A phenylalanine on a helix of the target, an outer-membrane lipoprotein carrier protein, lies at the heart of a largely hydrophobic site. The starting design, a 71-residue minibinder, lays its fourth helix against this ring and its second helix nearby.

Target: MNAFAALLIALCAPLAAPGDPGAAPAATPPPAATPPPAATPSPAEPDVRAVIDGIQKFYATATDLKASFTQTYTYKVYGRSQVSKGTVFFKKPRMMRWDYRAPAPKVFVADGRTLWVYEPDENQAFKRDLTSSQLPVALTFMSGEGRLEDEFDAKLLPSKDDRWRVELIPKRDEGDYKSLVLVVDRDTSEVRASTVVDPVGNTNEVVFSGVQTNTGLPENGFRFTPPAGVRVIAEGK

Starting binder: DIDEVEEFIEDFFDEYSPNSFYAFVVYSYLMRKYKDSEEFRELFDEYFPESAYGYLGFFINIRLFFSIFFS

The predicted pose of the binder on its target:
Amino acid sequence: MNAFAALLIALCAPLAAPGDPGAAPAATPPPAATPPPAATPSPAEPDVRAVIDGIQKFYATATDLKASFTQTYTYKVYGRSQVSKGTVFFKKPRMMRWDYRAPAPKVFVADGRTLWVYEPDENQAFKRDLTSSQLPVALTFMSGEGRLEDEFDAKLLPSKDDRWRVELIPKRDEGDYKSLVLVVDRDTSEVRASTVVDPVGNTNEVVFSGVQTNTGLPENGFRFTPPAGVRVIAEGK
Amino acid sequence: DIDEVEEFIEDFFDEYSPNSFYAFVVYSYLMRKYKDSEEFRELFDEYFPESAYGYLGFFINIRLFFSIFFS
């Protein structure tokens, strides 16, 4: 059975949190343990909705953003990882750019209308109109529904450091991933890392560092013209 | 039928690198179209590299951050 076949059969079966069953019995009404869902939340642990609202407020105040990233893709079935590094840029409205530098150069850039994916090692540039009504599902990142709580069920995971961990489970099961896990800065509500978990346990983690907001990124940094001699693949509407 | 899809994949890789982004777009389309067939999924795993799986997770991450930043 290949890894993808397992994807379609596997239900998300989160490990029961070690503290979960201990709440049910018995002799000790352990106190710091989370009580039944109807109970008043612990003062030391926020409502996950408040964490989500904080994230959305942090990014709502940014007009542009620049960060370094490290992406680690772990192939659980094959027992290996691949690490990629680069710089990411966002600018309102609807502009983004990801510049991969290592191990191989590649550029993903969208100006709110056109996506370009430039792969110099392949001598190729892929072009797609993001305003098309017949956009392939893989390229529907601009059609997001807006609010995280409208797209995901969220819960706060246990954390042993100074950051919150939020699990997001998509409300619509399209079969391409099981969950997202966000690592959130407690003080700023900035997302420090995001990990996609697929149904068989492969992970794609992106860690951000050196985050700068509102630095006045120029709009022309989000335009792309393929170099001479580059093969352009245009998938029209 | 599966033989026609295999011929398409072979013809596609005569022209396009399996490691390219365009190969991922094709992979994503095929996996969605034939999501209920183990036979087709085994075919796709034979031809498409592990890098195709990596792009899927990357674009899910992009969709998240696009939603957060622009909404």
């Amino acid at each position: 059975m290949n890894a993808f076949a397992a994807l379609l059969i596997a239900l998300c079966a989160p490990l029961a949190a070690p503290g979960d069953p201990g709440a049910a019995p018995a002799a000790t009404p352990p106190p710091a343990a989370t009580p039944p869902p109807a109970a008043t939340p612990s003062p030391a642990e926020p409502d996950v909705r408040a964490v989500i609202d904080g994230i959305q407020k942090f990014y709502a105040t940014a007009t542009d953003l620049k960060a370094s990233f490290t992406q680690t893709y772990t192939y659980k079935v094959y027992g290996r990882s691949q690490v990629s590094k680069g710089t990411v840029f966002f600018k309102k409205p609807r502009m983004m750019r990801w510049d991969y530098r290592a191990p191989a150069p590649k550029v993903f850039v969208a100006d709110g209308r056109t996506l370009w994916v430039y792969e110099p090692d392949e001598n190729q540039a892929f072009k797609r109109d993001l305003t098309s009504s017949q956009l392939p599902v893989a390229l529907t990142f601009m059609s997001g529904e807006g609010r995280l709580e409208d797209e995901f069920d969220a819960k706060l995971l246990p954390s042993k450091d100074d950051r919150w961990r939020v699990e997001l489970i998509p409300k619509r099961d399209e079969g391409d991933y099981k969950s997202l896990v966000l690592v959130v800065d407690r003080d700023t509500s900035e997302v420090r890392a995001s990990t996609v978990v697929d149904p068989v346990g492969n992970t794609n983690e992106v860690v951000f560092s050196g985050v700068q907001t509102n630095t006045g990124l120029p709009e022309n940094g989000f335009r792309f013209t393929p170099p001479a001699g580059v093969r352009v693949i245009a998938e029209g509407k | 039928d599966i033989d026609e899809v295999e011929e398409f994949i072979e013809d596609f890789f005569d022209e396009y690198s399996p490691n390219s982004f365009y190969a991922f777009v094709v992979y994503s389309y095929l996996m969605r179209k034939y999501k209920d067939s183990e036979e087709f999924r085994e075919l796709f795993d034979e031809y498409f590299p592990e890098s195709a799986y990596g792009y899927l997770g990357f674009f899910i991450n992009i969709r998240l951050f696009f939603s957060i930043f622009f909404s």

Structures and outcomes are computed, not measured, with each mutation's effect inferred from how a model rates the interface. Each variant is made from the best design so far, the incumbent, and compared with it.

## Variant 1: position 29

Q: Binder Y29, in helix 2, has no stable contact with the target. What does Y to D at position 29 do?

A: Predicted affinity increases, and this variant becomes the incumbent. D29 rests against target P136 and hydrogen bonds to the backbone of V137. A short carboxylate suits an exposed backbone amide, which may explain the gain, although the binder also shifts and other contacts change.

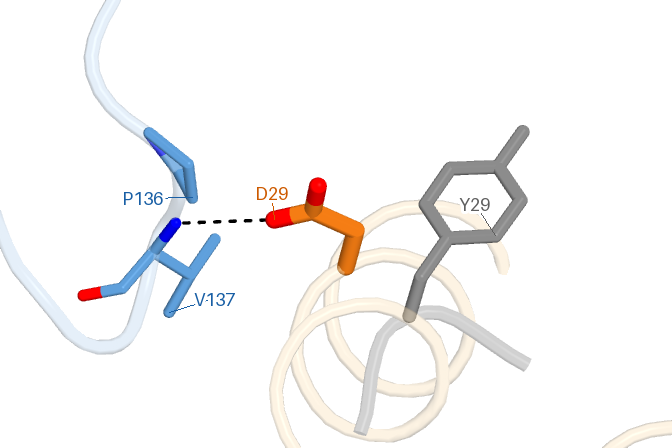
Y to D at position 29, with the old side chain gray, the new one orange, and target P136 and V137 blue. Here and below, any dashes link polar atoms that lie close in one sampled model; the discussion ignores those that don't recur across predictions.

## Variant 2: position 67

Q: In the incumbent, S67 of helix 4 makes no lasting target contact. How does S to K at position 67 fare?

A: It ranks about the same, so serine stays. K67 leans on target L148 and the binder moves, with no apparent net benefit.

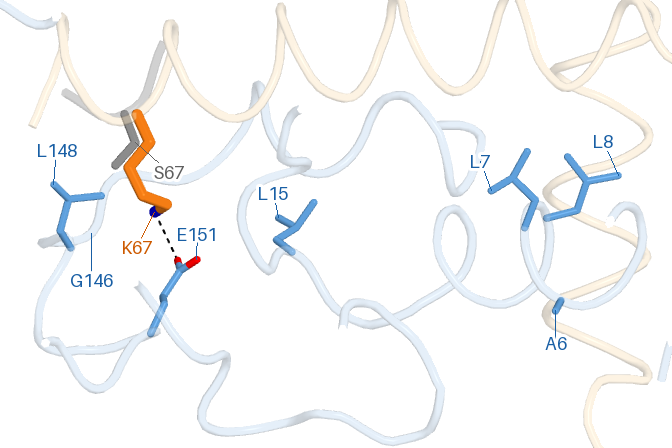
S to K at position 67, near target G146, L148 and E151.

## Variant 3: position 14

Q: Binder D14, in helix 1, does not consistently touch the target. What follows from D to K at position 14?

A: The charge reversal is predicted to be harmless, but is not kept. K14 finds no partner either, probably explaining the indifference.

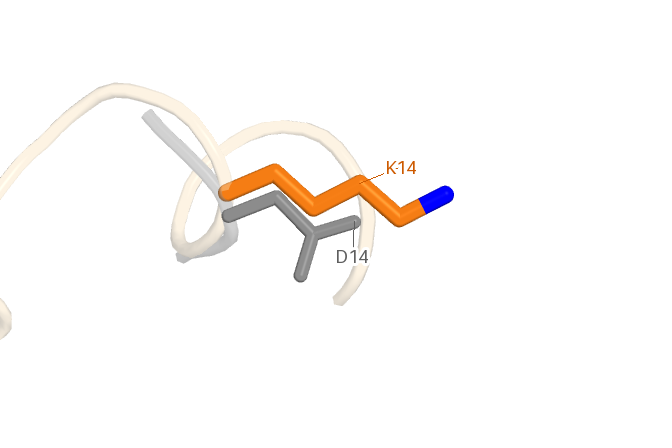
D to K at position 14, with no target residue close enough to draw.

## Variant 4: position 63

Q: Binder R63, in helix 4, lies against the target's central phenylalanine, F141. What about R to K at position 63?

A: Predicted affinity holds level, and the incumbent stands. K63 still meets F141, suggesting that either side chain's hydrocarbon stem can cover the ring.

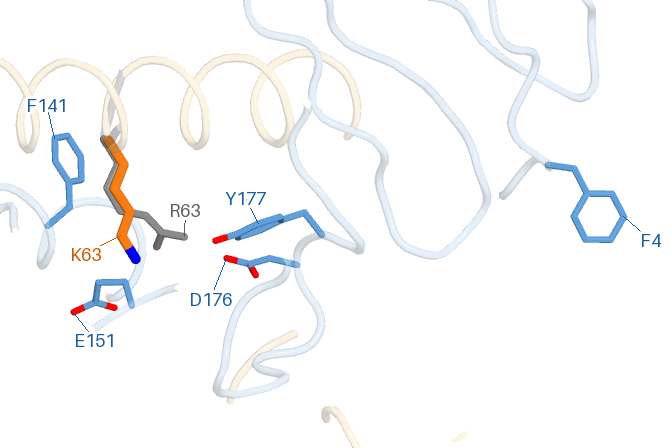
R to K at position 63, near target F141, E151 and D176.

## Variant 5: position 50

Q: Binder E50, in helix 4, only grazes target Y75. How does E to F at position 50 compare?

A: The ranking hardly moves, so glutamate remains. F50 settles against Y75 as the binder shifts, but this aromatic pairing seems to add little.

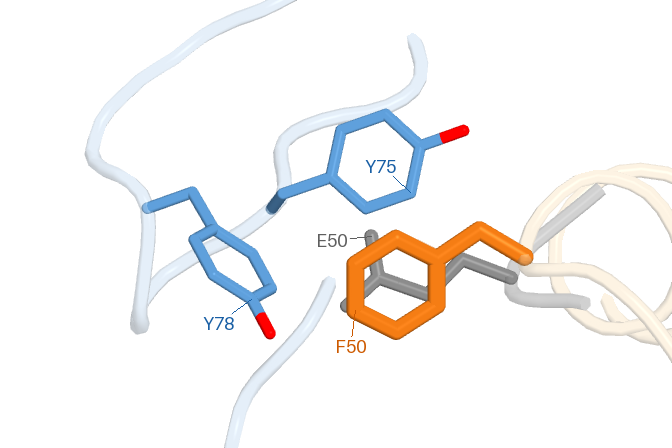
E to F at position 50, beside target Y75 and Y78.

## Variant 6: position 69

Q: Binder F69, in helix 4, nestles among target Y59, A62, D64, L65, F90, K91 and K92, with a backbone hydrogen bond to K92. What happens with F to M at position 69?

A: The mutation is predicted to be harmless, though it is not adopted. In a shifted pose, M69 still touches target A62, D64, F90 and K92 but loses the rest, including the hydrogen bond. Flexible methionine may fill enough of the pocket to compensate.

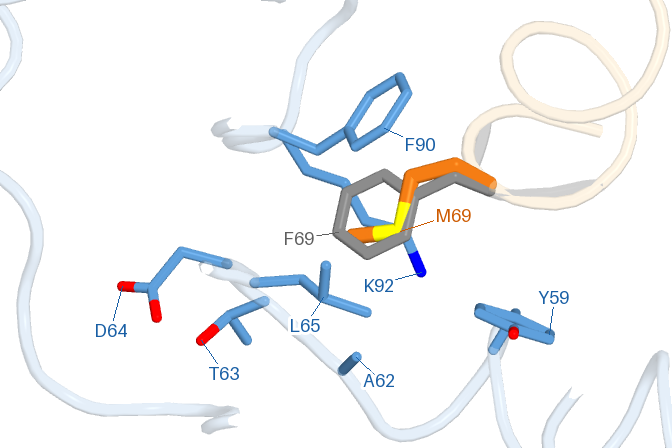
F to M at position 69, among target Y59, A62, D64, F90 and K92.

## Variant 7: position 71

Q: The binder's terminal residue, S71, has no regular partner in the incumbent. What does S to R at position 71 bring?

A: Predicted binding is much the same, and serine stays. R71 touches target R147 and forms a salt bridge with E149, while the pose shifts and binder Y55 leaves target F108. These changes may cancel out.

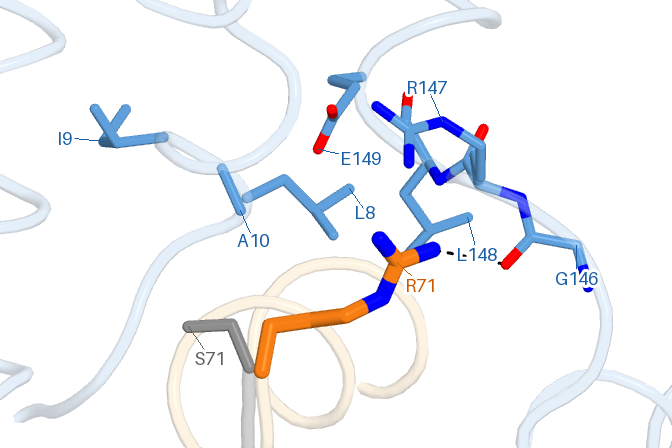
S to R at position 71, near target R147 and E149.

## Variant 8: position 67

Q: Binder S67 still lacks a stable contact. What is the effect of S to I at position 67?

A: It is expected neither to help nor to hurt, and is dropped. I67 meets target R147 and L148, and binder R63 pairs with target E151. The binder also shifts, losing contacts with target A138, Q71 and N204, which perhaps offsets the gains.

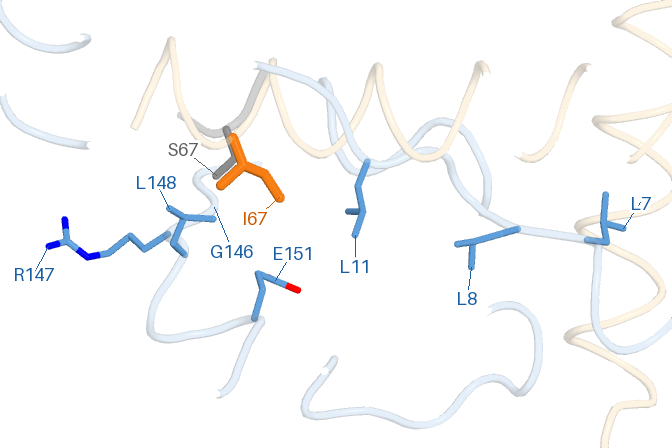
S to I at position 67, near target R147, L148 and E151.

## Variant 9: positions 32, 53 and 62

Q: Binder R32, in helix 2, touches target V137. In helix 4, binder Y53 brushes target Y73, and binder I62 sits against target M96, W98 and F141. What comes of combining R to E at position 32, Y to K at position 53 and I to V at position 62?

A: This variant is predicted to bind more tightly, and all three mutations enter the incumbent. E32 and V62 keep their predecessors' partners, while K53 only skims target L11. The pose shifts, giving binder R63 a salt bridge with target E151 at the cost of some packing with target R231 and Q71. The binder may be seated better, but no single mutation can take the credit.

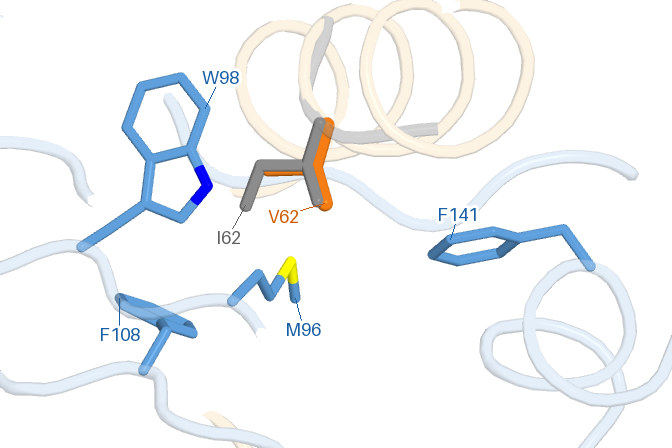
I to V at position 62, among target M96, W98, F108 and F141.

## Variant 10: position 68

Q: Binder I68, in helix 4, contacts target I55, Y59 and L148. Where does I to V at position 68 rank?

A: About level with the incumbent, which stays. The shorter V68 reaches only target Y59, so the other contacts appear dispensable here.

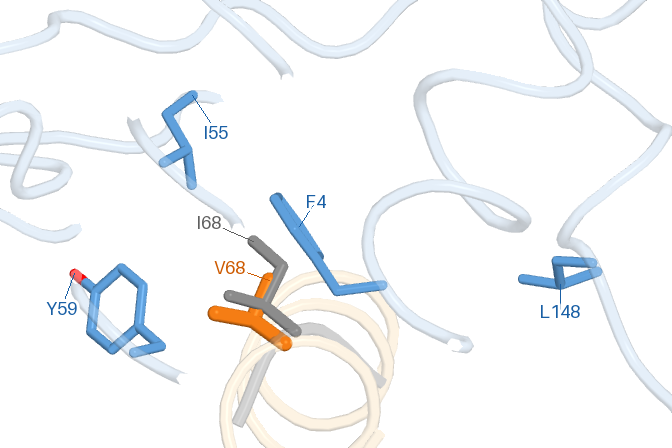
I to V at position 68, near target I55, Y59 and L148.

## Variant 11: position 59

Q: Binder F59, in helix 4, presses against target F108, L139 and F141. What does F to M at position 59 do?

A: It ranks better and is carried forward. M59 keeps target F108 and F141 but gives up L139. Elsewhere, binder V62 reaches target F108, binder R63 adds a salt bridge with target E174, and binder S67 hydrogen bonds to the backbone of target L148. A flexible chain may fit between the rings more easily, letting the helix settle.

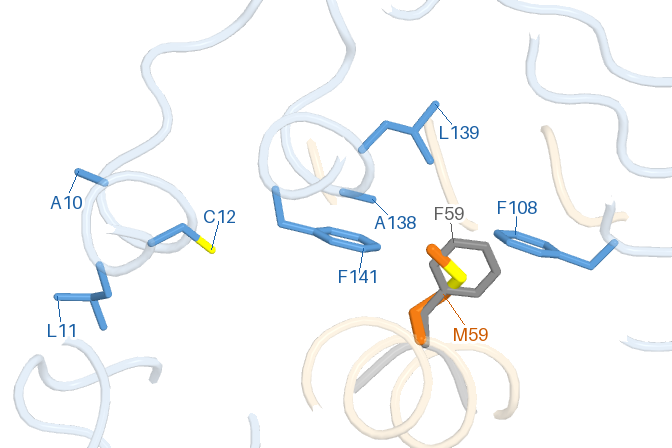
F to M at position 59, near target F108, L139 and F141.

## Variant 12: position 66

Q: Binder F66, in helix 4, lies among target R94, M96, F141 and M142. How does F to W at position 66 fare?

A: Predicted affinity is essentially unchanged, so phenylalanine remains. W66 keeps those neighbors and hydrogen bonds to the backbone of target F141 and G144. Binder S67 loses its bond to target L148, possibly evening the trade.

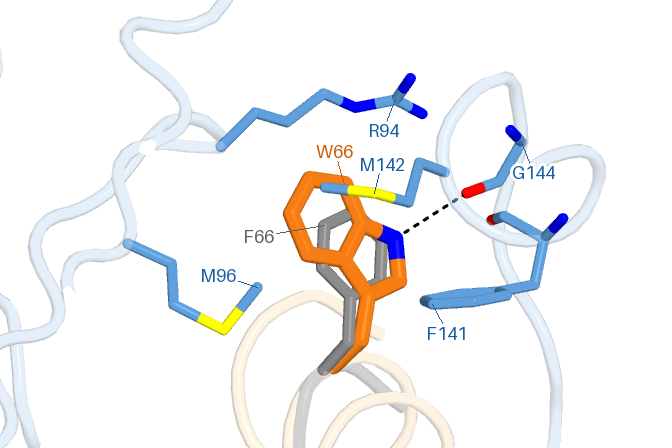
F to W at position 66, among target R94, M96, F141, M142 and G144.

## Variant 13: position 67

Q: Binder S67 now hydrogen bonds to the backbone of target G146 and L148. What does S to K at position 67 do in this setting?

A: Again it ranks about the same and is not kept. K67 bonds to the backbone of target E145 and G146, lies along R147 and L148, and forms a salt bridge with E151. The cost of desolvating and ordering a lysine may absorb the benefit.

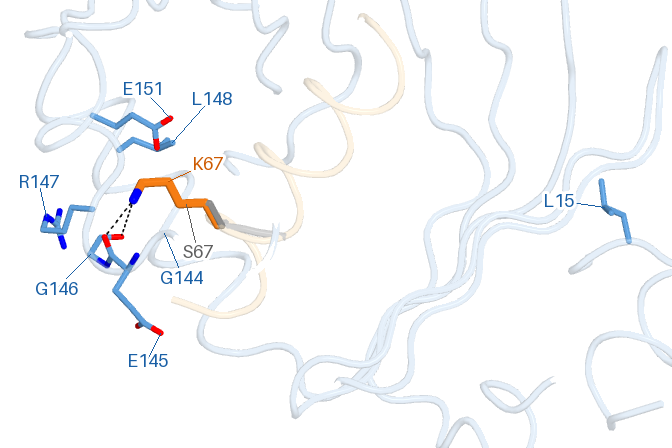
S to K at position 67, near target E145, G146, R147, L148 and E151.

## Variant 14: position 56

Q: Binder L56, in helix 4, touches target D176. What follows from L to Q at position 56?

A: The swap is predicted to be neutral, leaving the incumbent in place. Q56 also touches D176, so this contact apparently does not require a hydrophobic side chain.

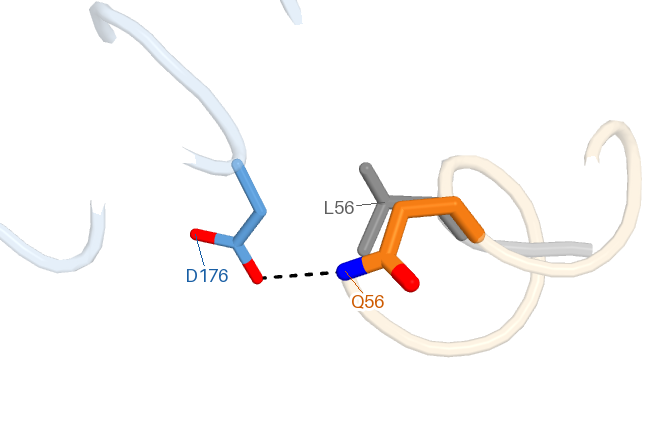
L to Q at position 56, beside target D176.

## Variant 15: position 70

Q: Binder F70, in helix 4, rests on target F90, K91, K92, R94 and M95. What about F to Y at position 70?

A: No clear change in affinity is predicted, and phenylalanine stays. Y70 keeps most of the packing and hydrogen bonds to the backbone of target K91 and M95, perhaps merely replacing bonds to water.

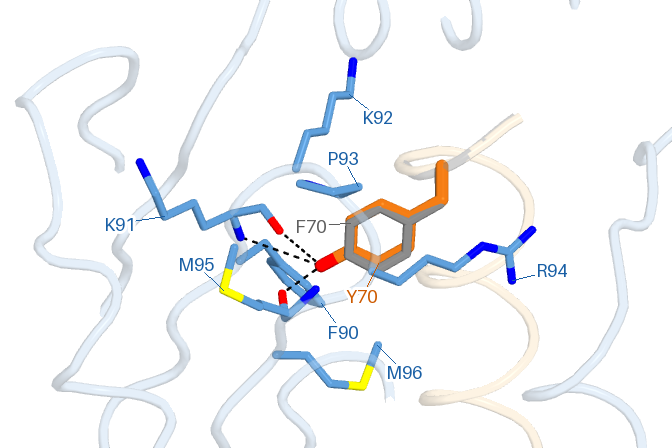
F to Y at position 70, near target F90, K91, K92, R94 and M95.

## What the target wants

The best design is variant 11, which ranks far better than the start and has a confidently predicted interface. It carries D29, E32, K53, M59 and V62.

Final binder: DIDEVEEFIEDFFDEYSPNSFYAFVVYSDLMEKYKDSEEFRELFDEYFPESAKGYLGFMINVRLFFSIFFS

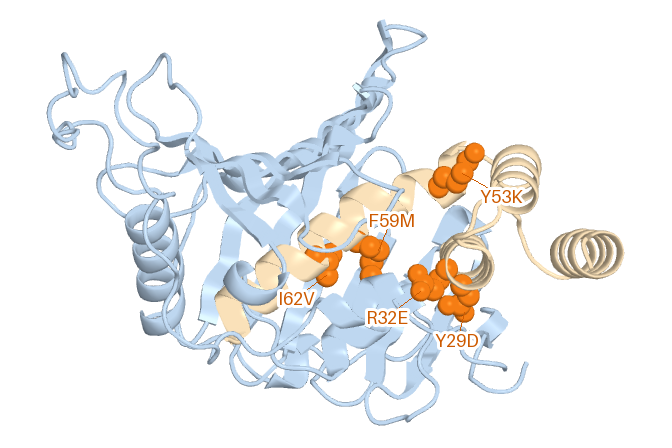
The final complex, with the target pale blue, the binder pale orange and the mutated side chains as orange spheres.

The predictions favor a hydrophobic helix 4. Binder F58, M59, V62 and F66 cover the target surface formed by M96, W98, F108 and F141, while binder F65, F69 and F70 gather around target F90. Methionine is preferred to phenylalanine at binder position 59, whereas valine at 62 is supported only as part of a combination.

In helix 2, binder F21, Y22 and V25 add nonpolar contact with target F126, and aspartate is favored over tyrosine at position 29, where it can bond to the target backbone. Other modelled polar links join binder R63 to target E151 and E174, and binder S67 to the backbone of target G146 and L148.

No variant ranks clearly worse, so evidence on what to avoid is limited. The predictions argue against restoring the original aromatic rings at binder positions 29 and 59, and against adding contacts for their own sake: new packing or polar bonds at positions 50, 66, 67, 70 and 71 leave predicted affinity about where it was.